Engineer: A tryptophan on a strand near the target's C-terminus stands out at this site, where a helix and its neighbouring strands offer a largely hydrophobic surface. The target is an AAA domain-containing protein from Alicyclobacillus, possibly a single domain of it.

The target sequence: MKRILMFSASGGVGRTTTTYAIARMLANWGRRVLVIDVDLDSPGSTTAFVEPDKLPRYGVVDWLVDQPAEIEMDMVASPAWTAKLPGKIDVVPAYGHKTQDYLTKLMRVHANEAWADRFADLASRLEAAICPDVTLIDGPSGLWGASLVPSLDATVWMF

The starting design, an 84-residue minibinder: MTKKEKLFDEGLEILVEMSALNSDSAKDFIPKLKAIRLGKEPKKIKALKPDPEAAPKLRKNEKEYMRLEAKLEKKLDEFDALNQ

Predicted starting complex, target first:
């Protein structure tokens, strides 16, 4: 099982498009792919993979603040369009349909010096529950994204 | 080469062409994705300097990027169709 952080110094570099294409190609190959959108300032993978009316209850921002207990049922979407693929794509969005006060939660995440370690704990819990062949993490750009590197023990894809 | 391998490789080639519009490291994707395809661990990447010019390059090349993105989507649709 492999963990990959998609990282860039700035936004607008095609990180979400690349994440989407890689996930779809690997799932067509028969691989189980977990996508986690932690680009909380500008969540692209959430909208690329998951229709708004199919969002799970909660997302990454909610975990980093509230740590809901039922991560498999509360945070994971398996979009219907992926059901035809020989592999699988599971998506953990940045937010869910019950996410409230997003900007306040985002500010609380940024104020927490341990946020990257909390996210790494979430990623490990999801991987244990889902058992993917590969995890693709669509990370924030810049310094926030760089702070994930020591916590995640991931292969980093630099843009 | 199997049809599946061909479609994967063609999708990779399009993705590399798109990424090359904004990144000098686009070719690094090929061996890493092929390793993941085979269930192998790509080597851990040491810290690399990000390309601060990636976003400006993409904005300059937006039309070609969008053309290639459409081409990639058609290839992915073809891959989906193979598996149905």
């Amino acid at each position: 099982m492999k963990r990959i952080l998609m990282f860039s110094a700035s936004g607008g570099v095609g990180r979400t498009t690349t994440t989407y294409a890689i996930a779809r190609m690997l799932a067509n190959w028969g691989r189980r792919v977990l996508v986690i959108d932690v680009d909380l300032d500008s969540p692209g993978s959430t909208t690329a993979f998951v229709e708004p009316d199919k969002l799970p209850r909660y997302g990454v921002v909610d975990w980093l603040v509230d740590q809901p207990a039922e991560i498999e049922m509360d945070m994971v979407a398996s979009p219907a369009w992926t059901a035809k693929l020989p592999g699988k794509i599971d998506v953990v969005p940045a937010y869910g349909h019950k996410t409230q006060d997003y900007l306040t939660k985002l500010m609380r995440v940024h104020a927490n010096e341990a946020w990257a370690d909390r996210f790494a704990d979430l990623a490990s819990r999801l991987e244990a529950a889902i058992c993917p062949d590969v995890t693709l993490i669509d990370g924030p750009s810049g310094l926030w994204g760089a702070s994930l590197v020591p916590s995640l023990d991931a292969t980093v894809w630099m843009f | 080469m199997t049809k599946k391998e061909k479609l994967f490789d063609e999708g990779l080639e399009i993705l590399v062409e798109m990424s090359a519009l904004n990144s000098d490291s686009a070719k690094d994707f090929i061996p890493k994705l092929k390793a993941i395809r085979l269930g192998k661990e790509p080597k851990k990447i040491k810290a690399l300097k990000p390309d601060p010019e990636a976003a400006p390059k993409l904005r300059k090349n937006e039309k070609e990027y969008m053309r290639l993105e459409a081409k990639l989507e058609k290839k992915l649709d073809e891959f989906d169709a193979l598996n149905q």

How do they fit together?

Analyst: Every structure and binding outcome here is computed, not measured. The binder's second helix covers that tryptophan, target Trp157. Its first and third helices lie against the target helix running from Thr17 to Trp29, and a long binder loop passes the target's C-terminus.

Engineer: The first round puts phenylalanine in place of the binder's Leu48. Does it bind better or worse?

Analyst: Neither, the prediction is about the same. Both side chains rest against target Met158 from the long loop, so the ring seems to add little. The starting design stays.

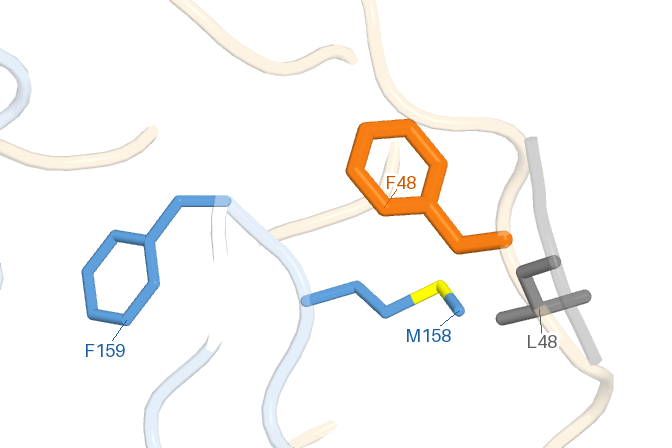
Phenylalanine in place of Leu48 near target Met158 and Phe159, with the old side chain gray, the new one orange and target residues blue. In every panel, a dashed line is a polar contact in that particular model; the text goes by what most predictions agree on, which may be fewer bonds.

Engineer: Does tyrosine in place of Leu15, with leucine in place of Phe79, retain, exceed or fall short of the starting design's binding?

Analyst: It falls far short in the prediction. Binder Leu15 normally sits against target Thr18 and Ile22, and binder Phe79 against target Met25 and Asn28. The variant has no reliable modelled placement, so contacts cannot say which substitution hurts.

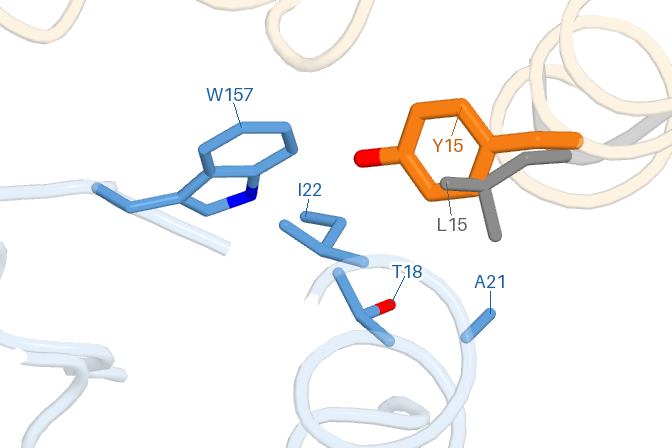
Tyrosine in place of Leu15, with target Thr18, Ala21, Ile22 and Trp157.

Engineer: Where does leucine in place of Glu69, with tyrosine in place of Phe79, land?

Analyst: Far below the starting design, as predicted. Again the binder finds no dependable position. Leucine cannot make the hydrogen bond from binder Glu69 to target Thr17, and tyrosine brings a hydroxyl near target Met25. Either could matter.

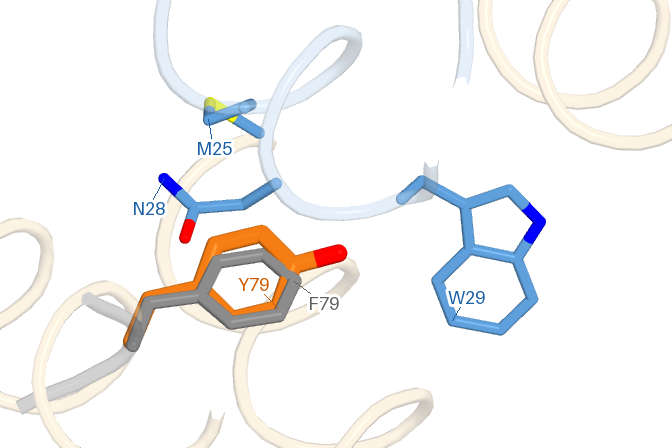
Tyrosine in place of Phe79, with target Met25, Asn28 and Trp29.

Engineer: With tyrosine in place of Lys32 and glutamine in place of Glu69, how does the binder compare?

Analyst: It is predicted to bind far better, and becomes the best design so far. In the second helix, Lys32 lies on target Trp157, whereas tyrosine contacts target Ile4 and Thr155 and hydrogen bonds to the latter. A ring with a polar tip plausibly suits those strands. Binder Gln69 still touches target Thr17, without the hydrogen bond. The two substitutions share the credit.

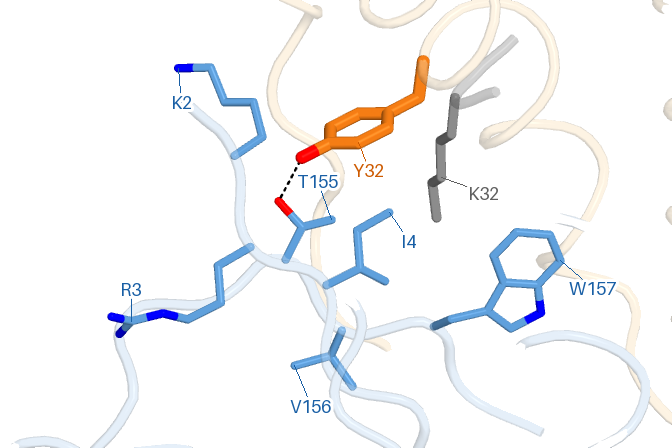
Tyrosine in place of Lys32, with target Ile4, Thr155 and Trp157.

Engineer: What's the verdict on glutamate in place of Asp80?

Analyst: Favourable: predicted binding improves, and this is now the best design so far. This third-helix position keeps its salt bridge to target Arg24, and trades a side-chain hydrogen bond to target Asn28 for contact with target Leu85. The extra methylene probably supplies the reach. Elsewhere, binder Ser19 and Asp51 gain hydrogen bonds to target Trp157 and Phe159, respectively.

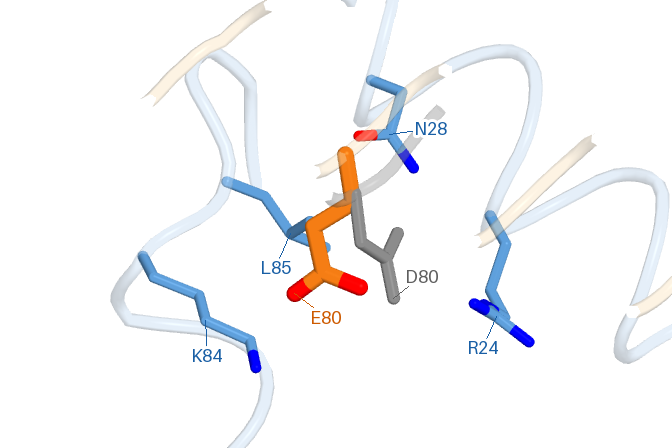
Glutamate in place of Asp80, with target Arg24, Asn28 and Leu85.

Engineer: Would lysine in place of Ser25, leucine in place of Phe29 and lysine in place of Pro52 be worth ordering?

Analyst: No, predicted binding drops sharply. Binder Ser25 hydrogen bonds to the backbone of target Met158, while lysine only grazes target Trp157. Binder Phe29 spans target Ile4, Thr155, Val156 and Trp157, but leucine reaches only the tryptophan. Loop position 52 has little contact either way. Poorer coverage of the strands is a likely cause, though no substitution is isolated.

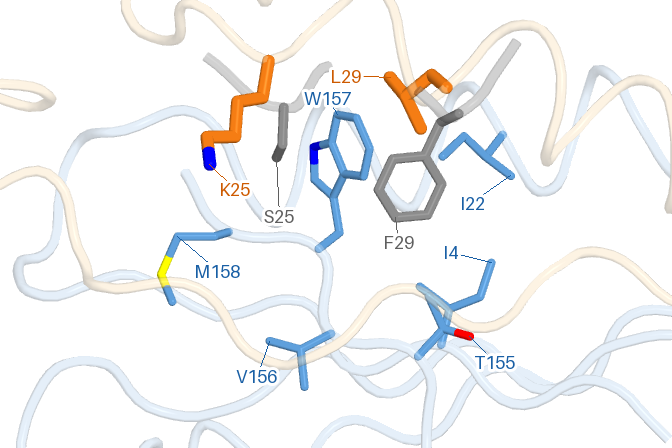
Leucine in place of Phe29 and lysine in place of Ser25, with target Ile4, Thr155, Trp157 and Met158.

Engineer: Is binding retained with glutamate in place of Lys4, glutamine in place of Tyr32 and glutamine in place of Glu80?

Analyst: It is computed to fall far short of the best design so far. Binder position 4 still touches target Trp29 but loses the hydrogen bond to its backbone. Binder Gln32 leaves target Ile4 and Thr155 for Trp157. Binder Gln80 replaces the salt bridge to target Arg24 with a hydrogen bond. This round cannot separate those effects.

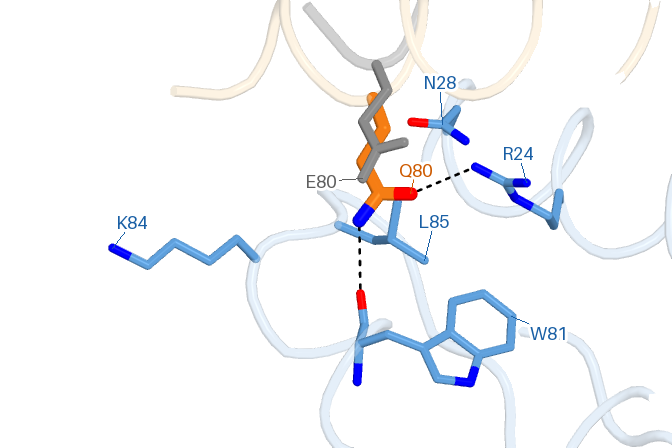
Glutamine in place of Glu80, with target Arg24, Asn28, Trp81 and Leu85.

Engineer: Where does leucine in place of Phe79 land on its own?

Analyst: Far below the best design so far, by prediction. Here the binder's phenylalanine touches target Asn28 and Trp29, while leucine keeps only Asn28. The ring probably fills space beside the tryptophan that leucine cannot. This substitution may also account for the second round's loss.

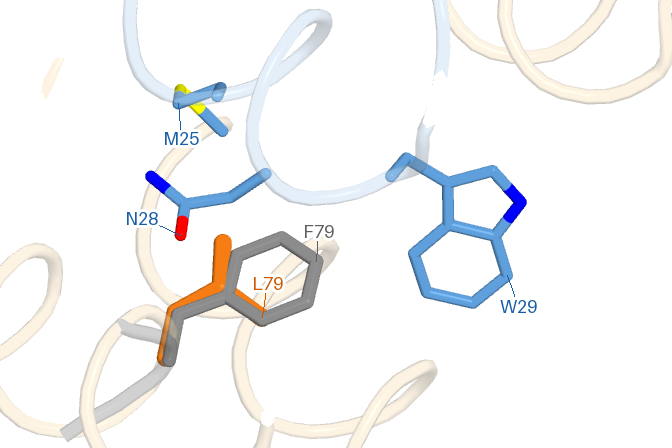
Leucine in place of Phe79, with target Met25, Asn28 and Trp29.

Engineer: How does the binder compare with phenylalanine in place of Leu48 and arginine in place of Ala54?

Analyst: It is expected to bind worse. Either residue at binder position 48 just brushes target Met158. Binder Ala54 lightly touches target Val13 and Phe159, whereas arginine finds no stable partner, and binder Asp51 loses its backbone hydrogen bond to target Phe159. The bulky arginine may unsettle the adjoining loop.

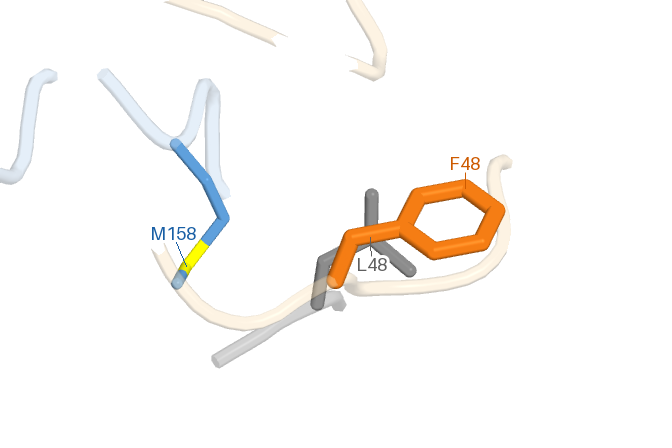
Phenylalanine in place of Leu48, with target Met158.

Engineer: And the verdict on phenylalanine in place of Leu48 alone, in the best design so far?

Analyst: Neutral, with predicted binding essentially unchanged. Leucine's faint contact with target Met158 gives way to no lasting contact. That points to the arginine as the previous round's problem.

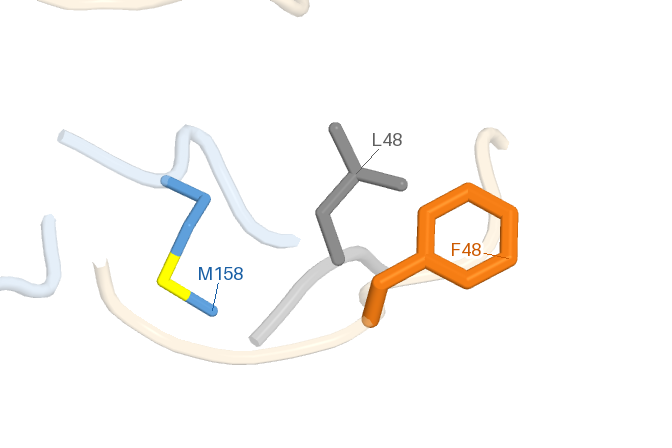
Phenylalanine in place of Leu48, beside target Met158.

Engineer: Take valine in place of Ala47, phenylalanine in place of Leu48 and lysine in place of Glu64. Better or worse?

Analyst: Better; predicted binding improves, and all three carry forward in the best design so far. Binder Phe48 now settles against target Met158. Val47 in the loop loses alanine's faint contact with target Val156, and position 64 in the third helix has no consistent contact before or after. Binder Ala26 and Ala54 gain contact with target Trp157 and Phe159, respectively. Since phenylalanine alone is neutral, the other substitutions probably contribute, but the contacts don't show how.

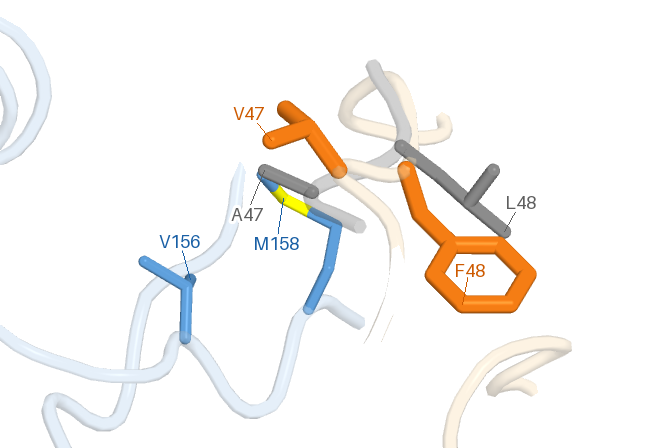
Phenylalanine in place of Leu48 and valine in place of Ala47, with target Val156 and Met158.

Engineer: Does leucine in place of Asn22 retain the binding?

Analyst: It falls far short in the model. From the loop after the first helix, asparagine hydrogen bonds to the backbone of target Val13, which leucine can merely lean on. Binder Ser19 and Ser23 also lose hydrogen bonds, suggesting that the asparagine positions this whole stretch.

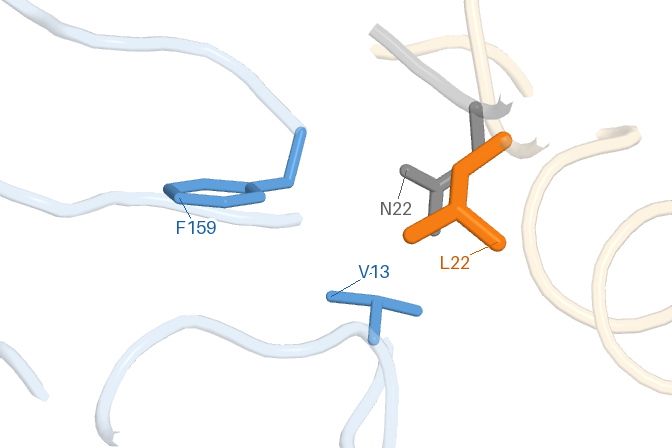
Leucine in place of Asn22, with target Val13 and Phe159.

Engineer: Where does tyrosine in place of Asp51 land?

Analyst: Far below the best design so far in predicted binding. Binder Asp51 pairs backbone to backbone with target Phe159, while tyrosine holds no regular contact, and binder Pro50 leaves target Met158. As the lost bond involves no side chain, aspartate may work by shaping the loop.

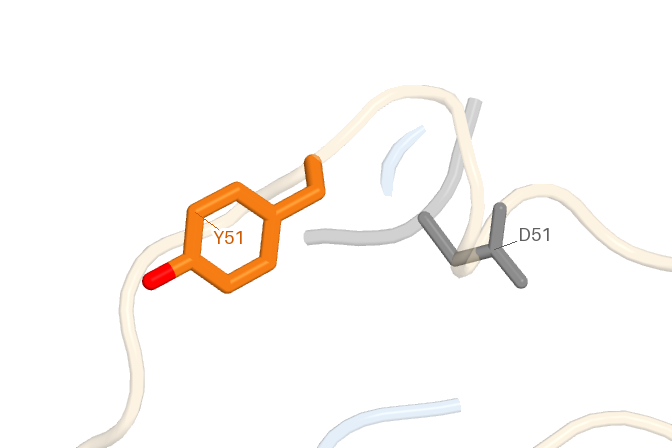
Tyrosine in place of Asp51, with the old binder laid onto the new pose and no target residue close enough to draw.

Engineer: How does the binder compare with methionine in place of Phe8, glutamine in place of Leu58 and histidine in place of Phe79?

Analyst: It is predicted to bind far worse. Binder Phe8 covers target Met25, Leu26 and Trp29, whereas methionine shifts to Asn28 and Trp29. Binder His79 hydrogen bonds to target Asn28 but gives up Met25 and Trp29. Binder Gln58 stays on target Val13 and adds Gly12. Losing both phenylalanines from one hydrophobic patch is a plausible cause, though the blame can't be divided.

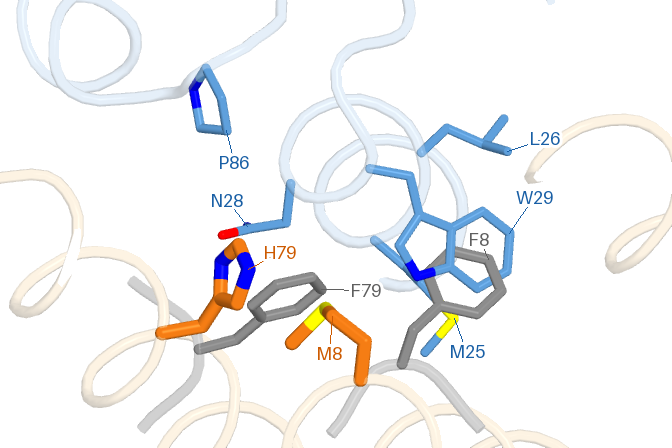
Methionine in place of Phe8 and histidine in place of Phe79, with target Met25, Leu26, Asn28 and Trp29.

Engineer: What's the verdict on glutamine in place of Glu80 alone?

Analyst: Neutral: predicted binding is about the same, so glutamate stays. Glutamine hydrogen bonds to target Arg24 in place of the salt bridge and still touches target Leu85. Length therefore seems to matter more than charge, and the seventh round's loss more likely comes from binder position 4 or 32.

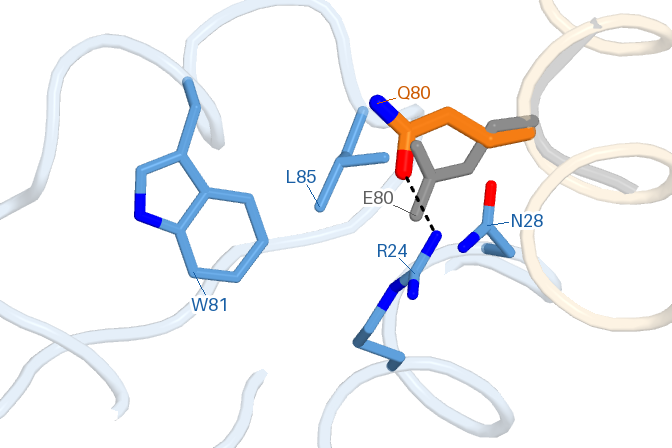
Glutamine in place of Glu80, with target Arg24, Asn28, Trp81 and Leu85.

Engineer: Which design comes out best overall?

Analyst: The one from round eleven, carrying Tyr32, Val47, Phe48, Lys64, Gln69 and Glu80. It has a confidently modelled interface and is predicted to bind far better than the start.

Its sequence: MTKKEKLFDEGLEILVEMSALNSDSAKDFIPYLKAIRLGKEPKKIKVFKPDPEAAPKLRKNEKKYMRLQAKLEKKLDEFEALNQ

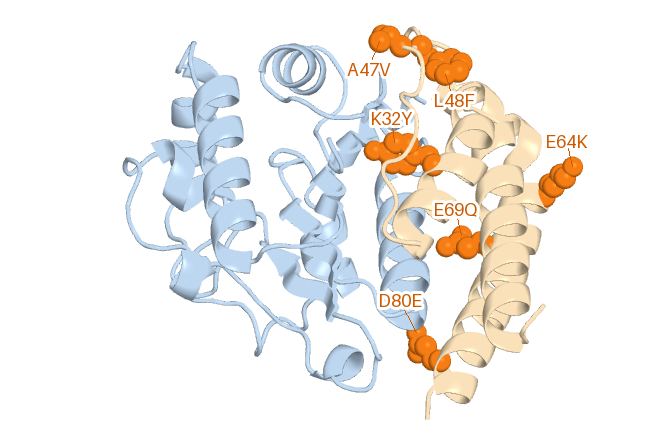
The final complex, with the target pale blue, the binder pale orange and side chains that differ from the start as orange spheres.

Engineer: So what does this target want from a binder?

Analyst: The predictions favor aromatic coverage of its hydrophobic patches. Binder Phe8 and Phe79 meet target Met25 and Trp29, while binder Phe29 and Tyr32 cover the strands around target Ile4, Thr155 and Trp157. Of these, only position 79 is tested alone.

Around the patches, they favor polar anchors: binder Asn22 on the backbone of target Val13, binder Asp51 beside target Phe159, and a long polar side chain, glutamate or glutamine, at binder position 80 between target Arg24 and Leu85. Position 48 accepts leucine or phenylalanine. Avoid leucine at binder positions 22 and 79, tyrosine at 51 and probably arginine at 54.